Antibody recognition of a charged surface on phosphoheptose isomerase

The antibody Fv described here covers a patch of phosphoheptose isomerase made up of an acidic helix face, a glycine-rich loop, a short helix bearing both charges, and a strand with its adjoining loops. All structures and binding effects below come from computation, not from experiment.

Target sequence: MKDLVRRQLALSIATMQAVHDSDEIHDTMVEIGRLTADAMRNGKKLLVAGNGGSAADAQHLVAEFVVRLTVNRPALRAIALTTDTSILTATGNDFGYDAVFSRQIEALGQEGDVFLGISTSGNSPNILLGMAEARRLGLTTIGFTGNGGGKMREACDYNVIIPSTTTMNIQESHLALEHIFCMIVERFTFGMDFDKAPQIVSE

Starting Fv: VH: EVQLVQSGAEVKKPGASVKVSCKASGYTFTNQYFHWVRQAPGQGLEWMGRINFNVGATNYAQKFQGRVTMTRDTSISTAYMELSRLRSDDTAVYYCARRFLEYWGQGTLVTVSS VL: QSVLTQPPSVSEAPRQRVTISCSGSSSNFGQYTIHWYQQLPGKAPKLLIYYDDDRPAGVSDRFSGSKSGTSASLAISGLQSEDEADYYCAAESKATLDIVFGGGTKLTVL

Binder residues are marked HC (heavy chain) or LC (light chain), and unmarked residues belong to the target. Numbering is sequential along each chain. Each mutant is compared with the parent sequence, the best design up to that point.

Taken together, HC N52S + HC V55I + LC E92Y + LC L97Q may well make binding much weaker. In the parent, HC N52 hydrogen-bonds to E24, HC V55 rests on D27, LC E92 forms a salt bridge with R153, and LC L97 lies against G148. The mutant has no reliable modelled placement, so the loss cannot be traced to any one contact.

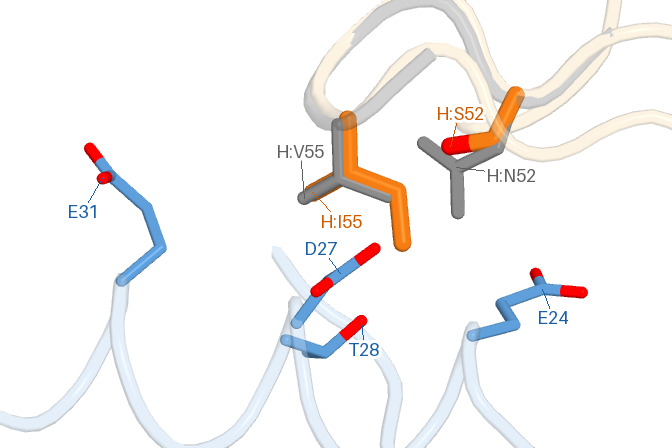
HC V55I and HC N52S overlaid on the parent's pose near E24, D27, T28 and E31, with old side chains gray, new ones orange and target residues blue. Here and below, any dashes link polar atoms that lie close in one sampled model; the description keeps to bonds found in a majority of the models.

If the binder is changed by HC N31G, it is predicted to bind more strongly. This CDR-H1 asparagine has no steady contact, and glycine only grazes E154, but its neighbors gain: HC Q32 packs against N159, HC Y33 against R153, and HC V55 against Y158. Removing the side chain probably lets the loop settle closer. This mutant becomes the parent.

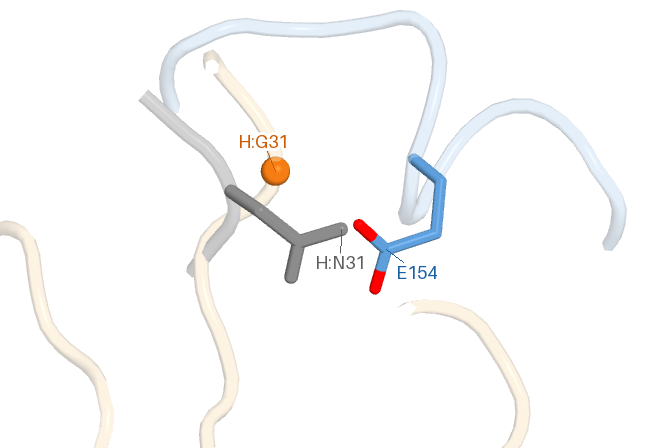
HC N31G beside E154.

With HC N52S + HC R99Y + LC G30R, predicted binding suffers greatly. The shorter serine loses the hydrogen bond to E24, and the CDR-H3 tyrosine gives up the arginine's packing on E154. LC position 30 has no steady contact either way, while HC Y33 leaves R153. The parent stays.

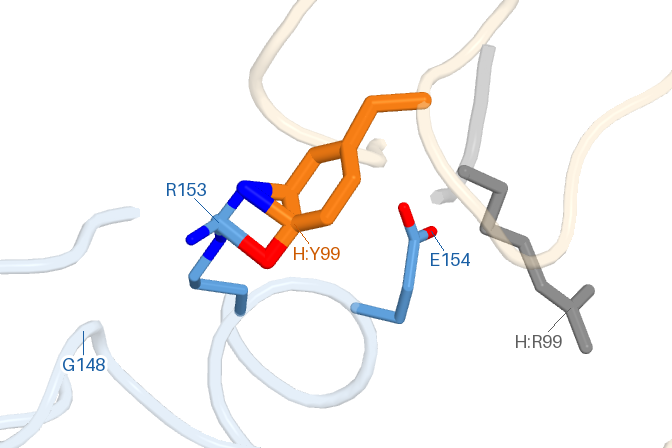
HC R99Y with G148, R153 and E154.

Should the binder carry HC A57G + HC R99T + HC F100L + LC Y51N, its affinity is expected to fall. Every new side chain is smaller, and each covers less of the target. HC position 57 loses E24, HC 99 loses E154, HC 100 loses R153, and LC 51 no longer bonds to the G150 backbone. None is retained.

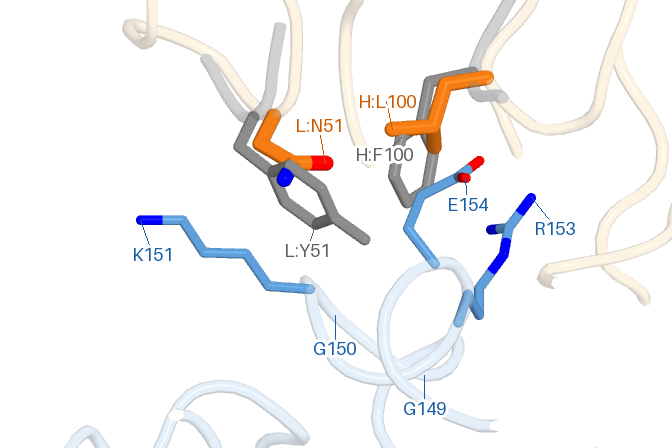
HC F100L and LC Y51N near G150, K151, R153 and E154.

Following LC Q31E, the modelled complex stays about as strong as before. Glutamate preserves the CDR-L1 hydrogen bond to T165, though not the packing, which suggests that this site tolerates a charge. The parent keeps glutamine.

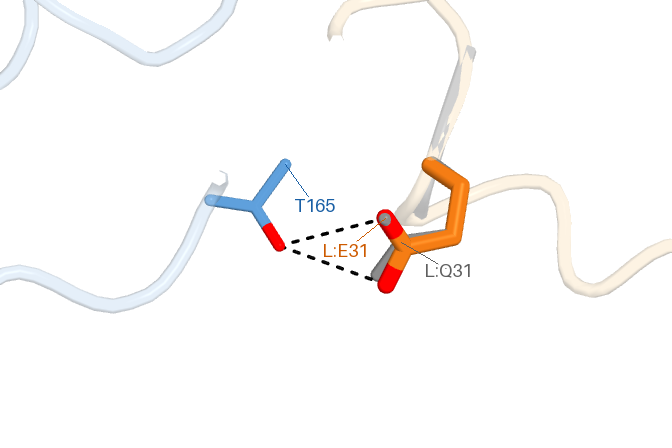
LC Q31E beside T165.

The modelled interface after HC A57S + LC T33V + LC A95I is plausibly more stable. Serine keeps the contact with E24 and adds a hydrogen bond to D27. In CDR-L3, isoleucine packs against P163 and S164, where alanine only brushed the proline, a natural partner for a nonpolar side chain. LC position 33 makes no steady contact before or after. All three changes enter the parent.

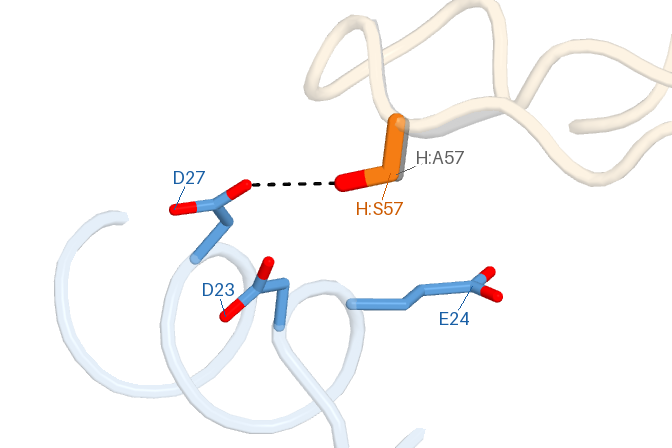
HC A57S near D23, E24 and D27.

Taken together, HC Q32A + HC N52Y + LC Y51D + LC K94Q may well loosen the predicted binding. Alanine gives up the hydrogen bond to N159, and aspartate loses the tyrosine's hold on G150. HC Y52 now bonds to N159 instead of E24, and the binder shifts position. LC Q94 keeps the lysine's contacts. The set is dropped.

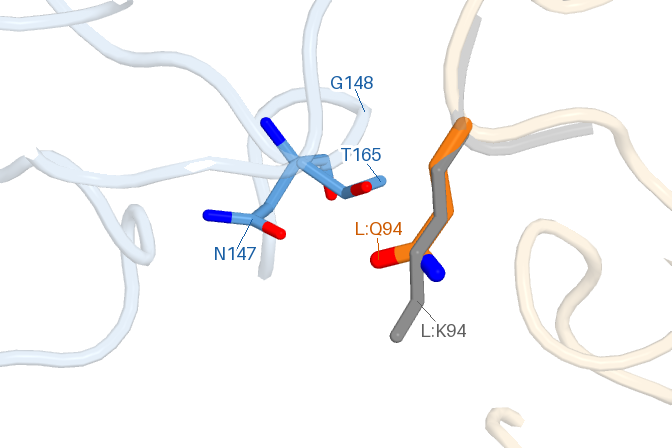
LC K94Q with N147, G148 and T165.

If the binder is changed by LC K94H, it is predicted to bind less strongly. Histidine still packs against N147 and T165, keeps the backbone bond with G148, and even adds a bond to the N147 backbone, so local contacts do not explain the result. Farther away, HC Y33 loses R153 and HC V55 loses Y158. Lysine stays.

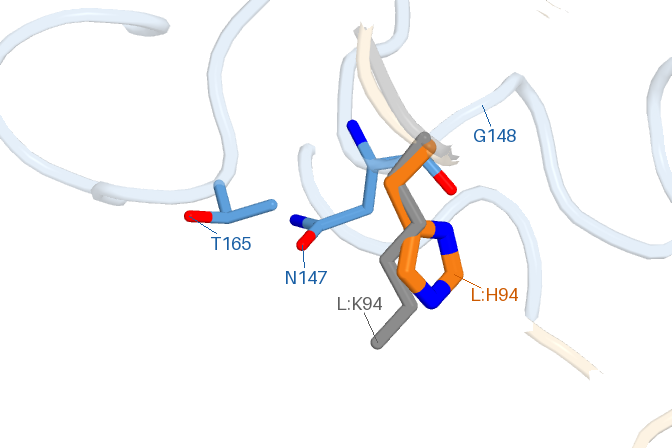
LC K94H with N147, G148 and T165.

With HC G31T + HC N52L + HC R99Y + HC F100D, computed binding suffers. The glycine's backbone bond to E154 disappears, and leucine cannot hydrogen-bond to E24. Aspartate places a negative charge beside E154, where phenylalanine covered both R153 and E154. A new bond from HC Y99 to R153 apparently does not compensate, and the parent stands.

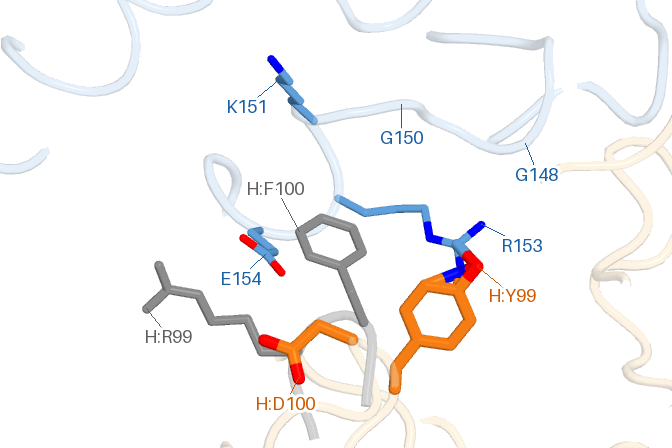
HC F100D and HC R99Y near K151, R153 and E154.

Should the binder carry HC G31N + LC K94L + LC I95A, its predicted affinity falls. Two of these are reversions, which remove the backbone bond to E154 and the packing on P163 and S164. HC Q32 and HC Y33 also lose the packing that came with glycine. Leucine reproduces the lysine's contacts. Nothing is carried forward.

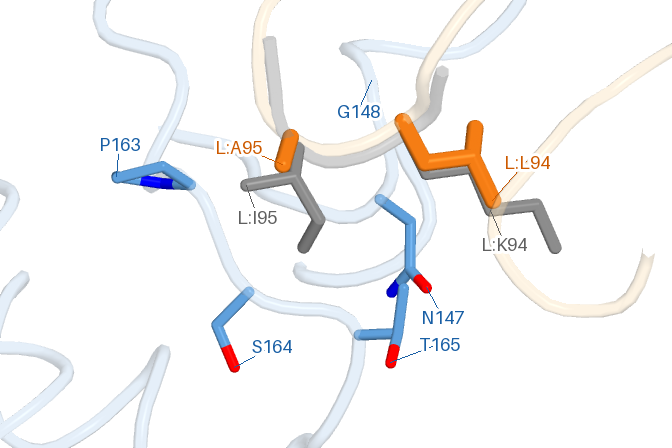
LC K94L and LC I95A near N147, G148, P163, S164 and T165.

Owing to HC Y33L, the modelled complex weakens. Tyrosine spans two parts of the site, hydrogen-bonding to E24 and packing against both E24 and R153. Leucine, shorter and without a hydroxyl, scarcely reaches either, which probably accounts for the loss. Tyrosine stays.

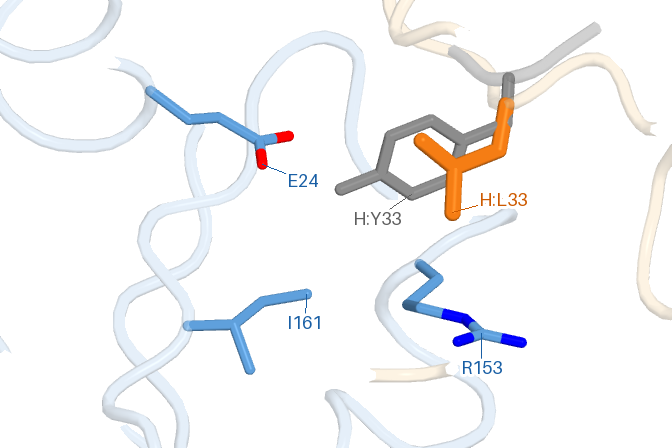
HC Y33L with E24, R153 and I161.

The modelled interface after HC S57T + HC R99Q + LC E92Y is plausibly far less stable. The changes alter the partners of D27, E154 and R153, and no dependable pose emerges. Both mutants containing LC E92Y fare this way, hinting that its salt bridge matters, though neither isolates it. The parent is unchanged.

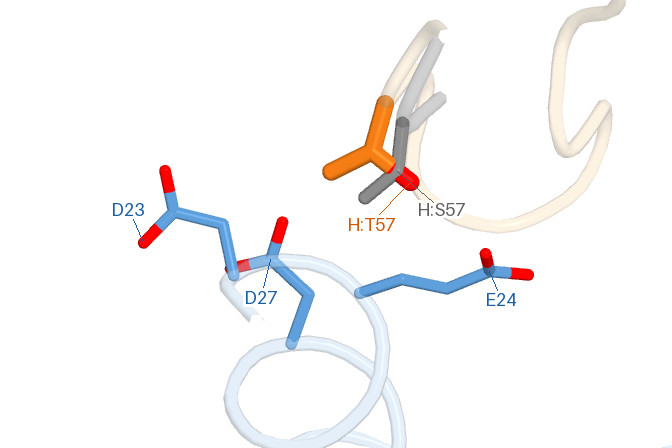
HC S57T overlaid on the parent's pose near D23, E24 and D27.

Taken together, HC T30N + HC V55H + HC F100H + LC D54Y may well make predicted binding much weaker. In the parent, HC T30 touches R135, HC V55 nestles among D27, E31 and Y158, HC F100 covers R153 and E154, and LC D54 pairs with K151. The mutant cannot be placed with confidence, so the cause is unresolved, and it is set aside.

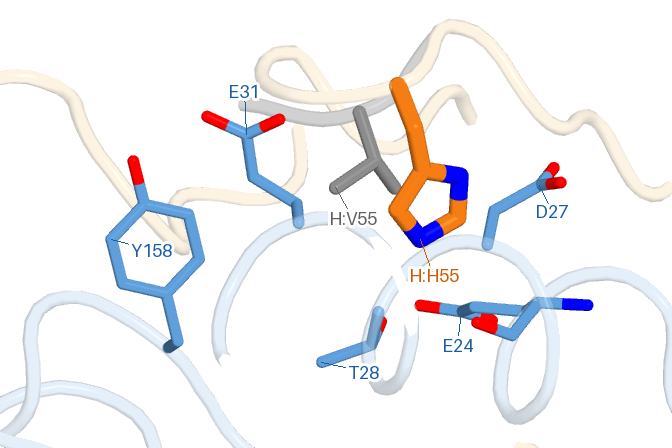
HC V55H overlaid on the parent's pose near D27, E31 and Y158.

If the binder is changed by HC S57A, it is expected to bind about as strongly. Alanine keeps the packing on E24 but loses the bond to D27, which therefore seems dispensable. The earlier gain from three changes more likely comes from the LC pair, with LC I95 the better candidate because it touches the target. Serine remains.

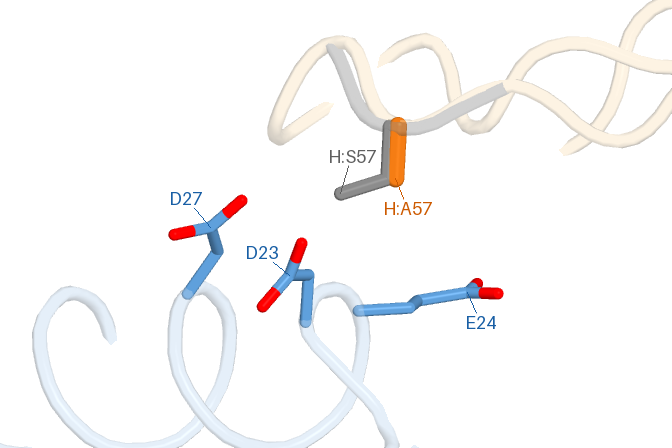
HC S57A near D23, E24 and D27.

With LC D54E, predicted binding is essentially unaffected. Either acid forms the CDR-L2 salt bridge with K151, whose flexible side chain presumably accommodates the extra length. Aspartate remains.

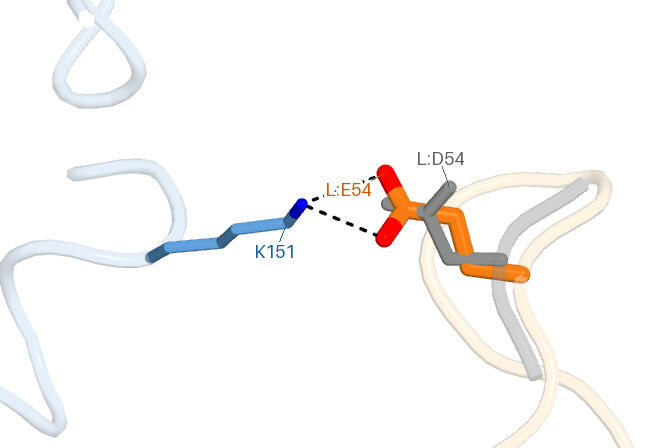
LC D54E beside K151.

Should the binder carry HC F29P + HC N54R + HC R99K + LC Q31E, its affinity is predicted to rise. In CDR-H2, arginine keeps the asparagine's bond to the D157 backbone and its packing on Y158, and adds a salt bridge with D157. Lysine preserves the contact with E154, proline brushes R135, and HC G31 gains a backbone bond with C156. LC E31 has no steady contact. The salt bridge is an attractive explanation but is not tested separately. All four changes join the parent.

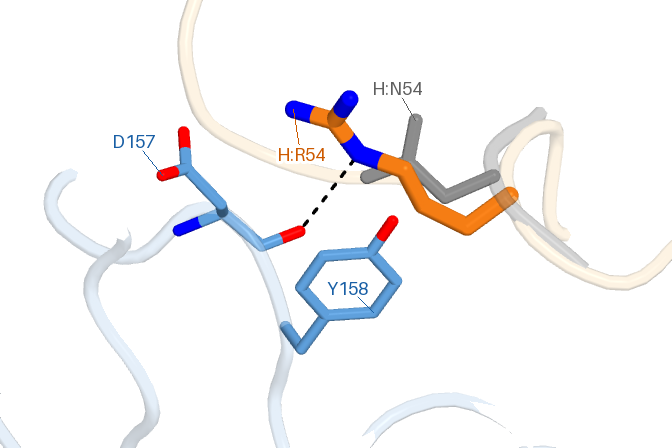
HC N54R with D157 and Y158.

Owing to HC Y33K + HC V55L + HC F100I, the modelled complex weakens greatly. Lysine forms a salt bridge with E24 but abandons R153. Leucine touches E24 as well as D27, and isoleucine keeps the phenylalanine's partners. Meanwhile HC T30 and HC G31 lose their hold on R135, E154 and C156, suggesting that a new charge pair cannot make up for a poorly seated CDR-H1. The parent stands.

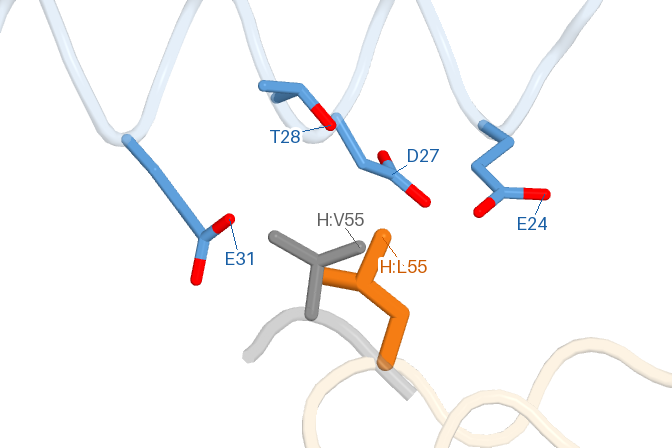
HC V55L near E24, D27, T28 and E31.

The best design carries HC F29P + HC N31G + HC N54R + HC A57S + HC R99K and LC Q31E + LC T33V + LC A95I. It is predicted to bind far better than the starting Fv, with a confidently modelled interface.

Best design: VH: EVQLVQSGAEVKKPGASVKVSCKASGYTPTGQYFHWVRQAPGQGLEWMGRINFRVGSTNYAQKFQGRVTMTRDTSISTAYMELSRLRSDDTAVYYCARKFLEYWGQGTLVTVSS VL: QSVLTQPPSVSEAPRQRVTISCSGSSSNFGEYVIHWYQQLPGKAPKLLIYYDDDRPAGVSDRFSGSKSGTSASLAISGLQSEDEADYYCAAESKITLDIVFGGGTKLTVL

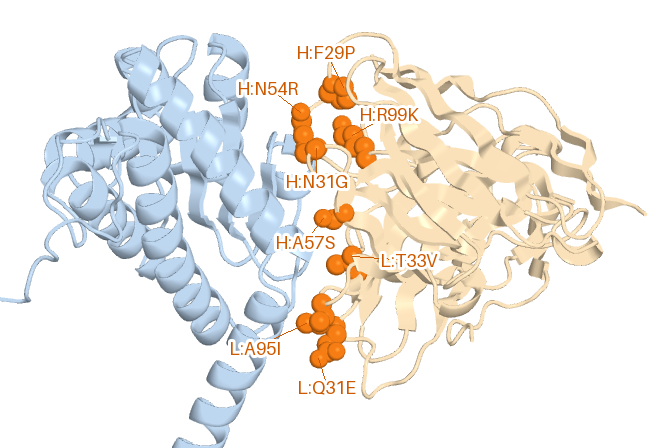
The whole complex, with the target pale blue, the binder pale orange, and side chains that differ from the start as orange spheres.

On this target, the predictions favor a close-fitting CDR-H1, with glycine at HC 31 and a tyrosine at HC 33 that spans E24 and R153. They also favor lysine at LC 94, against N147 and T165. These preferences rest on single changes, and the remainder mostly on combinations.

The favored designs match charges across the site: arginine at HC 54 for D157, lysine or arginine at HC 99 beside E154, glutamate at LC 92 for R153, and either acid at LC 54 for K151. HC Q32, HC N52 and LC Y51 supply hydrogen bonds to N159, E24 and the G150 backbone. HC F100 covers R153 and E154, LC I95 packs against P163 and S164, and HC 57 accepts alanine or serine.

The predictions argue against losing the HC Y33 contact with R153, a feature of many weaker mutants. More tentatively, they disfavor enlarging HC V55, replacing HC N52 or HC F100, removing the charge at LC 92, and placing an acid beside E154.